# Side-chain substitutions in a minibinder against an HNH/Endo VII nuclease toxin domain

The target was an HNH/Endo VII superfamily nuclease toxins domain-containing protein from Pseudomonadota.

Target sequence: MAGCPGTKNKKTTYEGKSRRDALRQAKRDAGIPNNQQPFEISRVDLGDGYGGNIRNAKGVPVQTRQYHYRDKQGSVVVIQEHSLGHSKATPLHGAEPHFNVRPVDKVNGKILDTGSVPDTHGHYNFPLGM

Starting minibinder: QPPVDIYELYQNYLSARSPREVYRLLRRRAPGVSDREARAVYRAMIRDIDVADDLFDPLLRKLARQQ

A model of the two together, with the target as the first chain:
């Protein structure tokens, strides 16, 4: 590795060169082997961060993929894939295509949509159609 | 022909519930994607989602350049 690693927390962003780059960096940061396939892929309505859901032009909740992995300690980590599209493209608010890395509550198994995994960025951005 | 909305196509890909739905999406909504390309994504989704996603991304770039 060349250079000093930057701060990684829920308020920082990794700018991936591609979807593949962003996903692999999210896995590395989360302690997930890059060759691990998800043991489950689930779909959920996207939250808008304010208690509501993102909806398409027809008013239907937009769904996305959640990729379920295990880190090297055996704990479940979920990587969510997200894109708000151009209608929500405000700077610094996660409108670009990205991944989020979410912890899972060990007691009830719920994905903590506002939580952060230690030493991970809040967003792992990547270009679409570039 | 109307331009392809790359973000809508991507979102429809992510929300598809089956490899067959993805094949249909590519053949009906992605002009310029060949049947061979659509079937490659379809087959990859059955075996390895990471491979399917890596095949899909270049198709989006190709479609974006054609507009």
């Amino acid at each position: 590795m060349a250079g000093c690693p930057g701060t990684k927390n829920k308020k920082t962003t990794y700018e991936g060169k591609s979807r593949r780059d962003a996903l692999r960096q999210a896995k590395r940061d989360a302690g997930i082997p890059n060759n691990q396939q998800p043991f489950e892929i689930s779909r959920v309505d996207l939250g808008d961060g304010y208690g509501g859901n993102i909806r398409n032009a027809k008013g239907v909740p937009v769904q996305t993929r959640q990729y379920h992995y295990r880190d090297k300690q055996g704990s479940v980590v979920v990587i969510q894939e997200h894109s708000l599209g151009h209608s929500k493209a405000t700077p610094l608010h996660g409108a670009e295509p990205h991944f989020n890395v979410r912890p899972v509550d060990k007691v009830n198994g719920k994905i903590l949509d506002t939580g952060s995994v230690p030493d991970t960025h809040g967003h792992y951005n990547f270009p679409l159609g570039m | 022909q109307p331009p392809v909305d790359i973000y809508e196509l991507y979102q429809n890909y992510l929300s598809a519930r089956s490899p067959r739905e993805v094949y249909r999406l590519l053949r009906r909504r992605a002009p310029g994607v060949s049947d061979r390309e659509a079937r490659a994504v379809y087959r990859a989704m059955i075996r390895d989602i990471d491979v399917a996603d890596d095949l899909f991304d270049p198709l989006l770039r190709k479609l974006a350049r054609q507009q």

All structures and binding outcomes described here were predicted computationally rather than measured.

## Mutant 1: E8D

E8D was predicted to leave binding essentially unchanged. Neither glutamate nor the shorter aspartate made a steady contact with the target from this position in the binder's first helix. The starting design remained the incumbent, the best design so far.

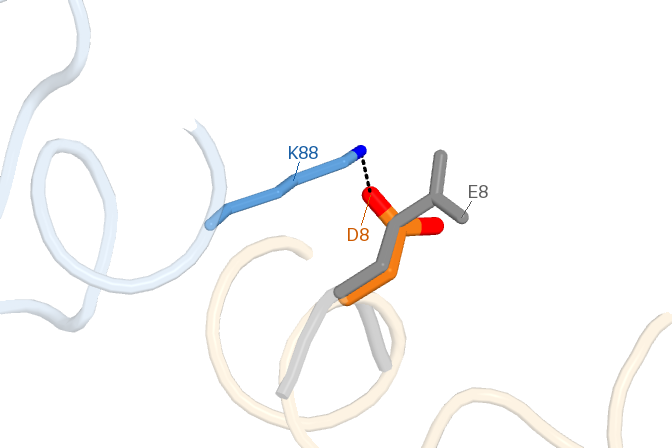
E8D near target Lys88, with the old side chain in gray, the new one in orange and target residues in blue. These views use one predicted model apiece and draw its polar contacts as dashes; some don't hold up in repeat predictions, and the text doesn't count them.

## Mutant 2: M45R and D48N

Together, M45R and D48N were predicted to improve binding. Binder Met45, in helix 3, had only grazed target Arg65, whereas Arg45 lay near target Arg43 and Arg65, an ordinarily unfavorable meeting of like charges. Loop residue 48 rested against target Gln37 both before and after. Binder Gln11 gained a hydrogen bond to target Ser83, but the contacts at the substituted positions did not explain the gain. Both substitutions were carried forward in the new incumbent.

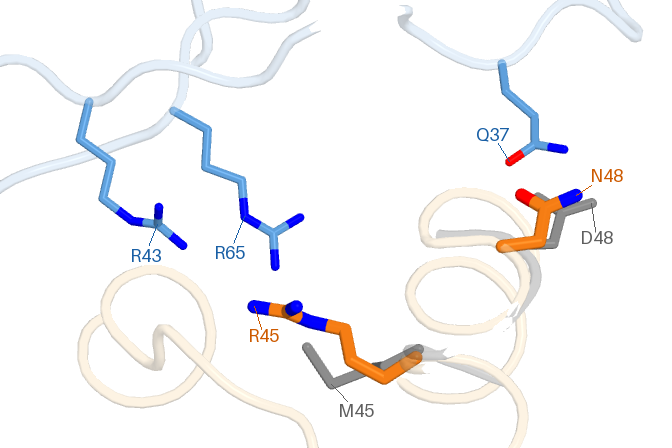
M45R and D48N with target Gln37, Arg43 and Arg65.

## Mutant 3: Y10W and R47F

The modelled interface deteriorated sharply with Y10W and R47F. Binder Tyr10, in helix 1, had hydrogen-bonded to target Arg19 and Glu81 while packing against Ser83 and Leu128. Tryptophan kept the packing and bonded to Ser83, but lost both original hydrogen bonds. Binder residue 47 merely brushed target Gln37 in either form, making the missing tyrosine hydroxyl the likelier cause, although neither substitution was tested alone.

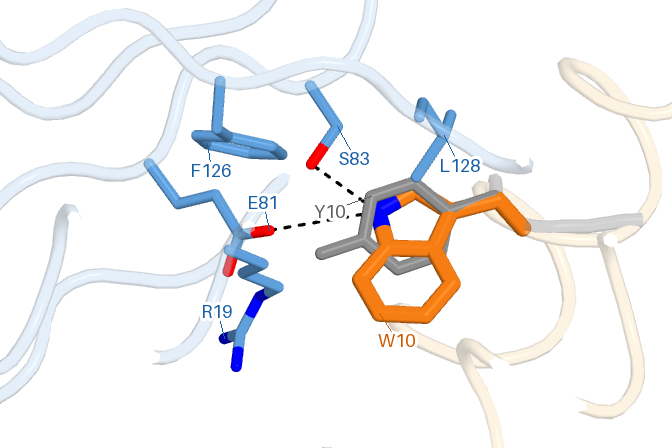
Y10W among target Arg19, Glu81, Ser83, Phe126 and Leu128.

## Mutant 4: Y10R and Y13F

Y10R with Y13F was predicted to weaken binding greatly. Binder Arg10 formed a salt bridge with target Glu81, but also brought a positive charge close to target Arg19. Binder residue 13 stayed at the fringe of target Arg65. A neutral hydroxyl, able to both donate and accept hydrogen bonds, plausibly suited the oppositely charged partners of position 10 better.

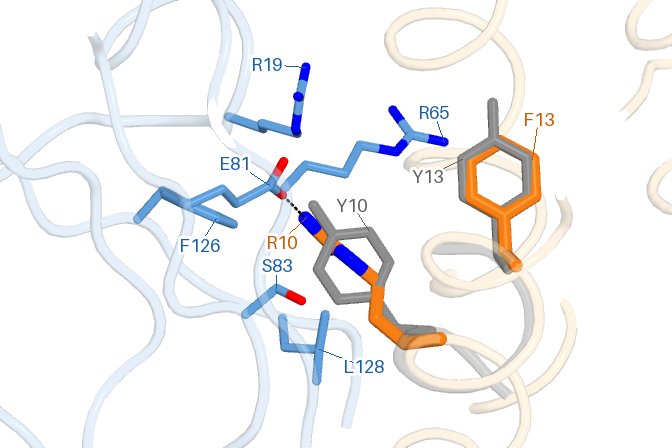
Y10R and Y13F with target Arg19, Arg65, Glu81, Ser83, Phe126 and Leu128.

## Mutant 5: D53S

On its own, D53S was predicted to destabilize the complex severely. Binder Asp53, in helix 4, had formed salt bridges with target Arg19 and Arg65. Serine still touched Arg19 but could not offset either charge, and binder Tyr10 also lost its hydrogen bond to that arginine. The carboxylate thus appeared both to attract the target and to organize neighboring contacts.

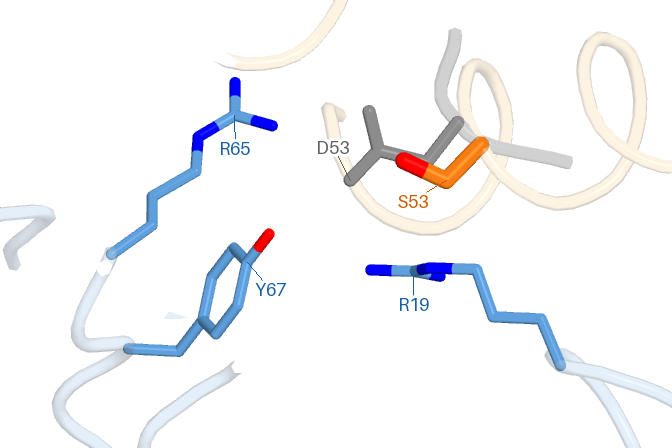
D53S beside target Arg19, Arg65 and Tyr67.

## Mutant 6: L14M

L14M was predicted to impair binding. Binder Leu14, in helix 1, had packed against target Arg65 and Glu81, with a backbone hydrogen bond to Arg43. Methionine added a backbone bond to Arg65 but lost the Glu81 contact, and binder Gln11 no longer bonded to target Ser83. The compact, branched leucine probably fitted this site better than a longer, more flexible chain.

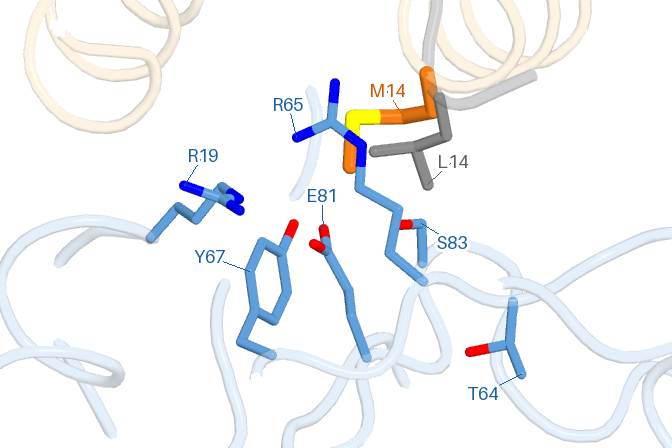
L14M among target Arg19, Thr64, Arg65, Tyr67, Glu81 and Ser83.

## Mutant 7: I49V and D53S

A large loss of binding was predicted for I49V with D53S. Binder Ile49, in helix 4, had nestled against target Pro38, Ile41 and Arg65, whereas the smaller valine scarcely reached Gln37 and Ile41. Binder Ser53 hydrogen-bonded to target Arg19, but the salt bridges were gone. Because D53S alone had been very damaging in the model, any further cost of valine remained uncertain.

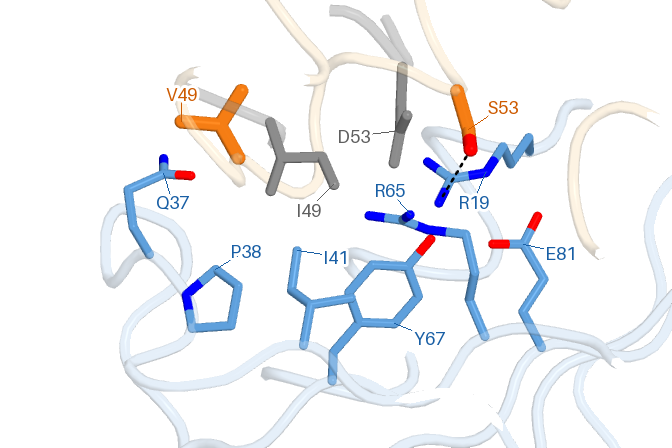
I49V and D53S with target Arg19, Gln37, Pro38, Ile41, Arg65, Tyr67 and Glu81.

## Mutant 8: Y10E and D50G

Y10E and D50G were predicted to be very harmful together. The mutant could not be placed reliably on the target, so its contacts could not be read. In principle, glutamate would remove the binder's Tyr10 ring and put a negative charge near target Glu81. Glycine would remove the salt bridge from binder Asp50 to target Lys27 and might loosen helix 4. Either could have contributed.

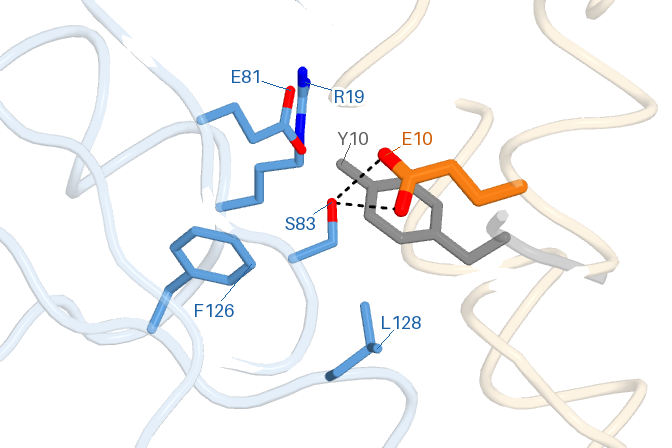
Y10E with target Arg19, Glu81, Ser83, Phe126 and Leu128.

## Mutant 9: D54Y

With D54Y, the modelled interface deteriorated. Binder Asp54, in helix 4, had both packed against target Arg20 and formed a salt bridge with it. Tyrosine preserved only the packing, suggesting that an aromatic ring was a poor replacement for a complementary charge.

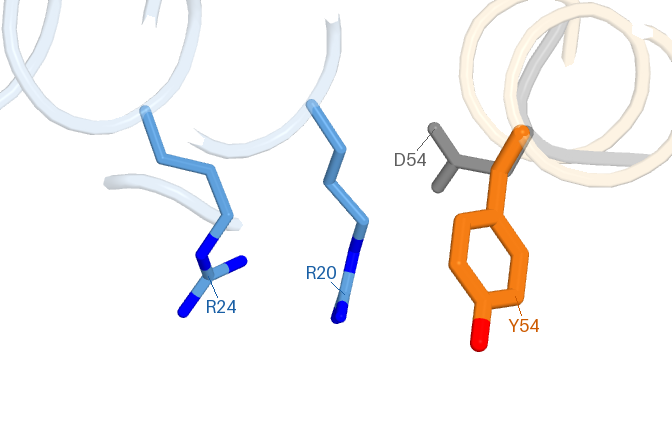
D54Y near target Arg20 and Arg24.

## Mutant 10: D57Q

D57Q was predicted to strengthen binding. Binder Asp57, in helix 4, had made only glancing contact with target Ser18, Arg19 and Arg20. Glutamine packed against target Arg19, Gly129 and Met130 and hydrogen-bonded to the backbone of Gly129. Its extra methylene and hydrogen-donating amide probably let it engage a loop that aspartate could not. This mutant became the incumbent, carrying M45R, D48N and D57Q.

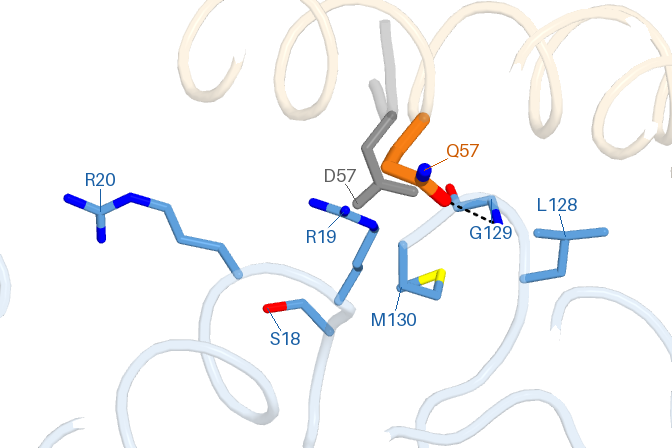
D57Q with target Ser18, Arg19, Arg20, Leu128, Gly129 and Met130.

## Mutant 11: Q11R and S15A

Q11R with S15A was predicted to be harmless, though without clear benefit. Binder Arg11 retained glutamine's contact with target Val62 and also reached Ser83. Binder Ala15 made a backbone hydrogen bond to target Arg43, which serine had hardly touched. These gains may have been offset by the loss of the bond between binder Tyr10 and target Arg19. The incumbent was kept.

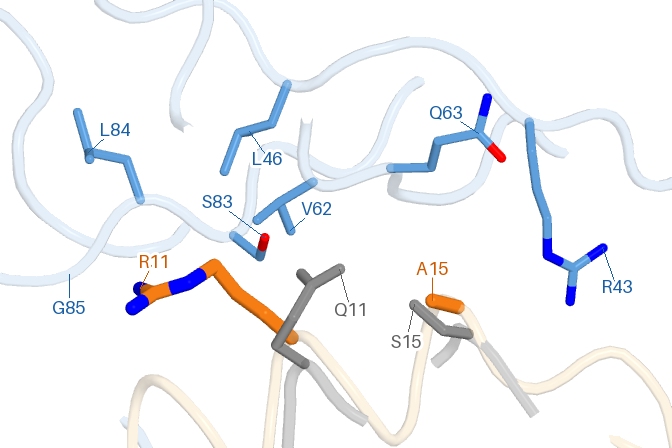
Q11R and S15A with target Arg43, Leu46, Val62, Gln63, Ser83, Leu84 and Gly85.

## Mutant 12: I49D and Q57I

The combination of I49D and Q57I was predicted to impair binding severely. Binder Asp49 formed salt bridges with target Arg43 and Arg65 and still touched Ile41, but gave up isoleucine's packing on Pro38. Binder Ile57 lost glutamine's hold on target Gly129 and Met130 and only skimmed Arg19. The new salt bridges apparently could not compensate, although the damage could not be assigned to either substitution.

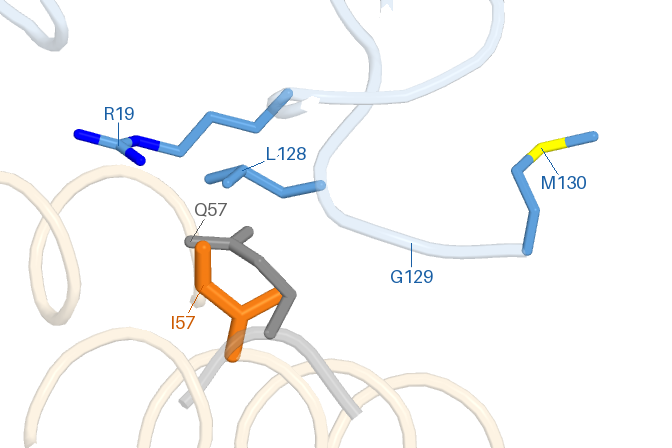
Q57I beside target Arg19, Leu128, Gly129 and Met130.

## Mutant 13: L14R

L14R was predicted to weaken binding. Binder Arg14 kept leucine's contacts with target Arg43, Arg65 and Glu81 and added hydrogen bonds to Thr64 and Ser83, while binder Tyr7 slipped off target Pro97. The local contacts did not explain the result. As with methionine, a long, flexible side chain may have been costly to accommodate.

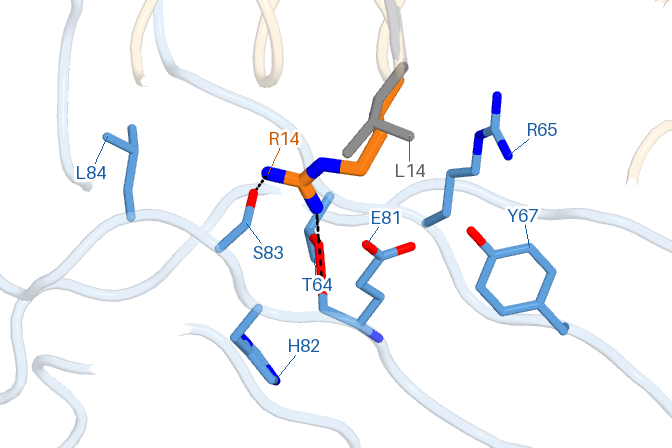
L14R among target Thr64, Arg65, Tyr67, Glu81, His82, Ser83 and Leu84.

## Mutant 14: L14F and R61H

L14F with R61H was predicted to destabilize the complex markedly. Binder Phe14 reached target Arg19, and its backbone hydrogen bond moved from Arg43 to Arg65. Neighboring binder Tyr10 lost its bond to target Arg19 and its packing against Glu81. Binder His61 lay against target Gly129 and Met130, as arginine had. Crowding by the phenyl ring was a plausible cause, though a role for R61H could not be excluded.

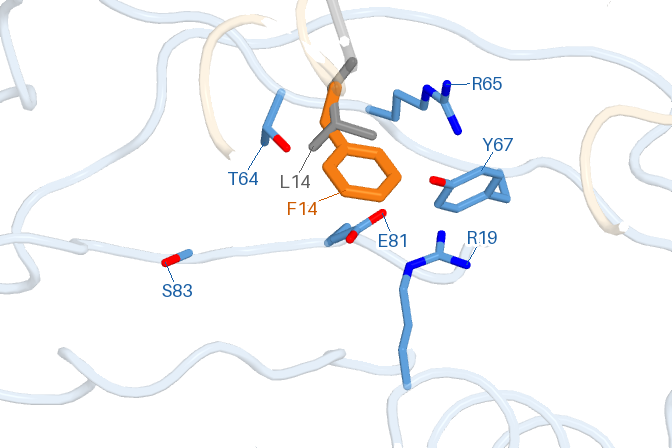
L14F among target Arg19, Thr64, Arg65, Tyr67, Glu81 and Ser83.

## Mutant 15: Q11M and D53Q

Q11M and D53Q together were predicted to weaken binding substantially. Binder Met11 left target Val62 for the hydrophobic Leu46, Ile54 and Leu84. Binder Gln53 touched target Arg19 but lacked aspartate's salt bridges, and binder Tyr10 again lost its bond to that arginine. The parallel with D53S pointed to the missing negative charge, without ruling out an effect of Q11M.

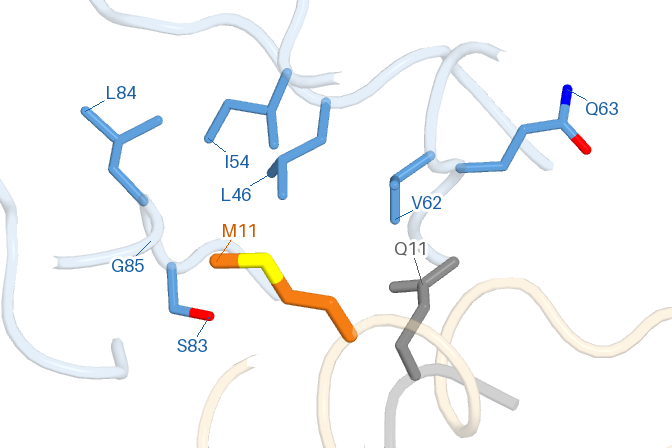
Q11M with target Leu46, Ile54, Val62, Gln63, Ser83, Leu84 and Gly85.

## Mutant 16: Q57R

Q57R was predicted to be harmful. Binder Arg57 still packed against target Arg19, Gly129 and Met130, but it lost glutamine's hydrogen bond to the Gly129 backbone and placed a like charge beside Arg19. Binder Tyr10 also lost its bond to that arginine. Reach alone therefore seemed insufficient at position 57, where a neutral amide offered hydrogen bonding without repulsion.

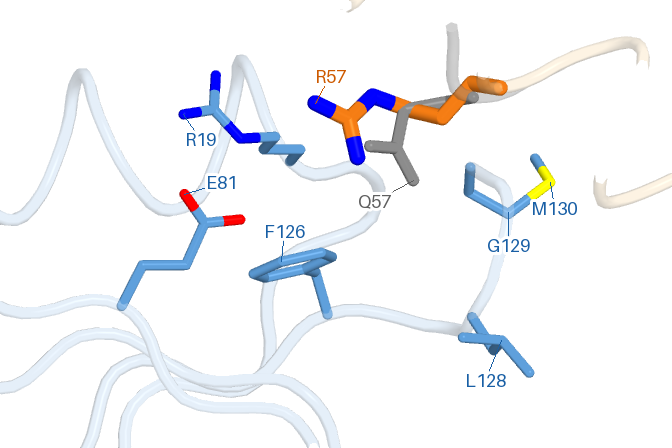
Q57R with target Arg19, Glu81, Phe126, Leu128, Gly129 and Met130.

## Mutant 17: L14R and D50N

The modelled interface deteriorated greatly when L14R was combined with D50N. The binder shifted on the target, and its Arg14 abandoned leucine's site to graze target Val44. Binder Asp50 had only lightly touched target Leu23, Lys27, Gln36 and Gln37 in the incumbent, and asparagine made no lasting contact. The predicted loss exceeded that of L14R alone, suggesting that the charge at position 50 helped orient the binder, at least when Arg14 was present.

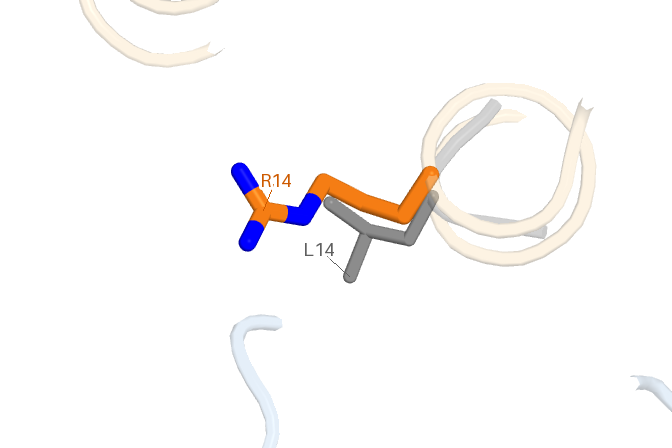
L14R, with the earlier binder superimposed on the new pose and no target residue near enough to be drawn.

## Mutant 18: E8D

Applied to the incumbent carrying M45R, D48N and D57Q, E8D was again predicted to have no appreciable effect on binding. Neither acidic side chain engaged the target steadily, consistent with a position outside the interface. The substitution was not retained.

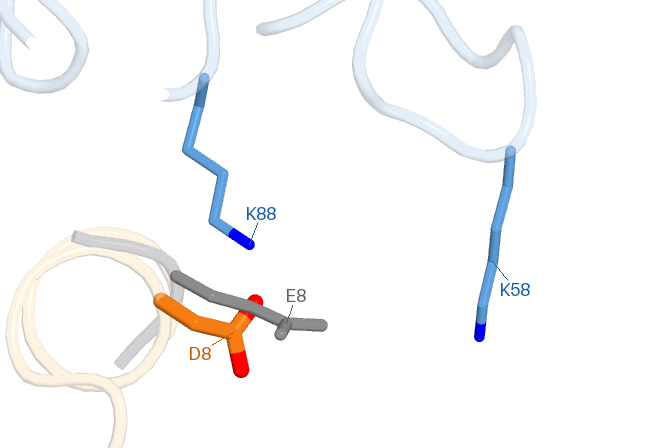
E8D near target Lys58 and Lys88.

## Mutant 19: I6M

I6M was predicted to impair binding. Both isoleucine and methionine packed against target Leu128 from the binder's first helix, while binder Leu60 gained a contact with target Gly129 and binder Tyr7 lost one with Pro97. That loss had also accompanied the neutral E8D, so the contacts offered no clear explanation. The more rigid isoleucine may simply have packed better.

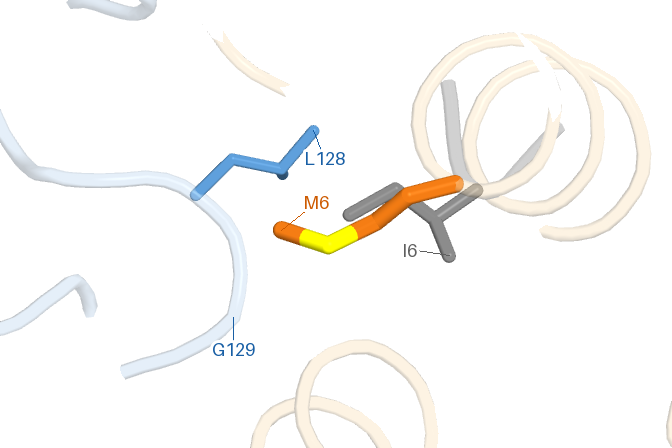
I6M beside target Leu128 and Gly129.

## The resulting design

The overall best design was mutant 10, carrying M45R, D48N and D57Q. It was predicted to bind far better than the starting minibinder, and its interface was modelled with confidence.

Final sequence: QPPVDIYELYQNYLSARSPREVYRLLRRRAPGVSDREARAVYRARIRNIDVADDLFQPLLRKLARQQ

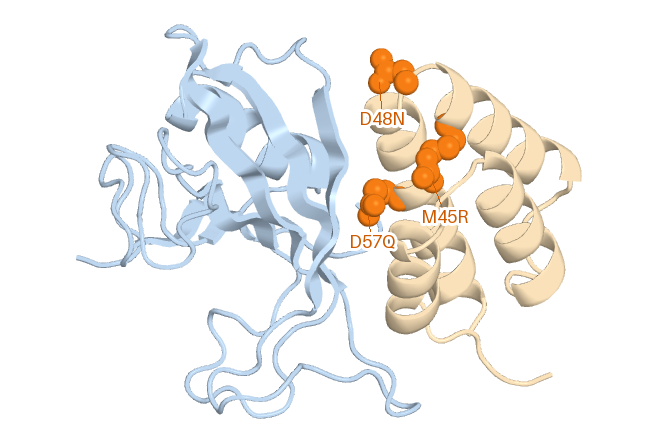
The final complex, with the target in pale blue, the binder in pale orange and the side chains that differ from the start as orange spheres.

## What this target wants from a binder

The predictions favored acidic side chains facing the target's arginines: binder Asp53 for Arg19 and Arg65, and Asp54 for Arg20. Beside them, they favored binder Tyr10, whose hydroxyl linked target Arg19 and Glu81, although its replacements were tested only in pairs. At binder position 57, they preferred a neutral glutamine able to reach the backbone of target Gly129.

Around this polar center, the predictions favored branched hydrophobic residues: binder Leu14 against target Arg65 and Glu81, Ile6 against Leu128 and, less certainly, Ile49 against Pro38 and Ile41. Binder Arg45 and Asn48 were favored as a pair for unclear reasons, and keeping Asp50 appeared prudent. Positions 8, 11 and 15 tolerated some change.

The predictions argued against neutralizing binder positions 53 or 54, placing a positive charge beside target Arg19, or putting a longer or bulkier side chain at binder position 14. New hydrogen bonds and salt bridges did not by themselves ensure stronger predicted binding, especially when established contacts were lost.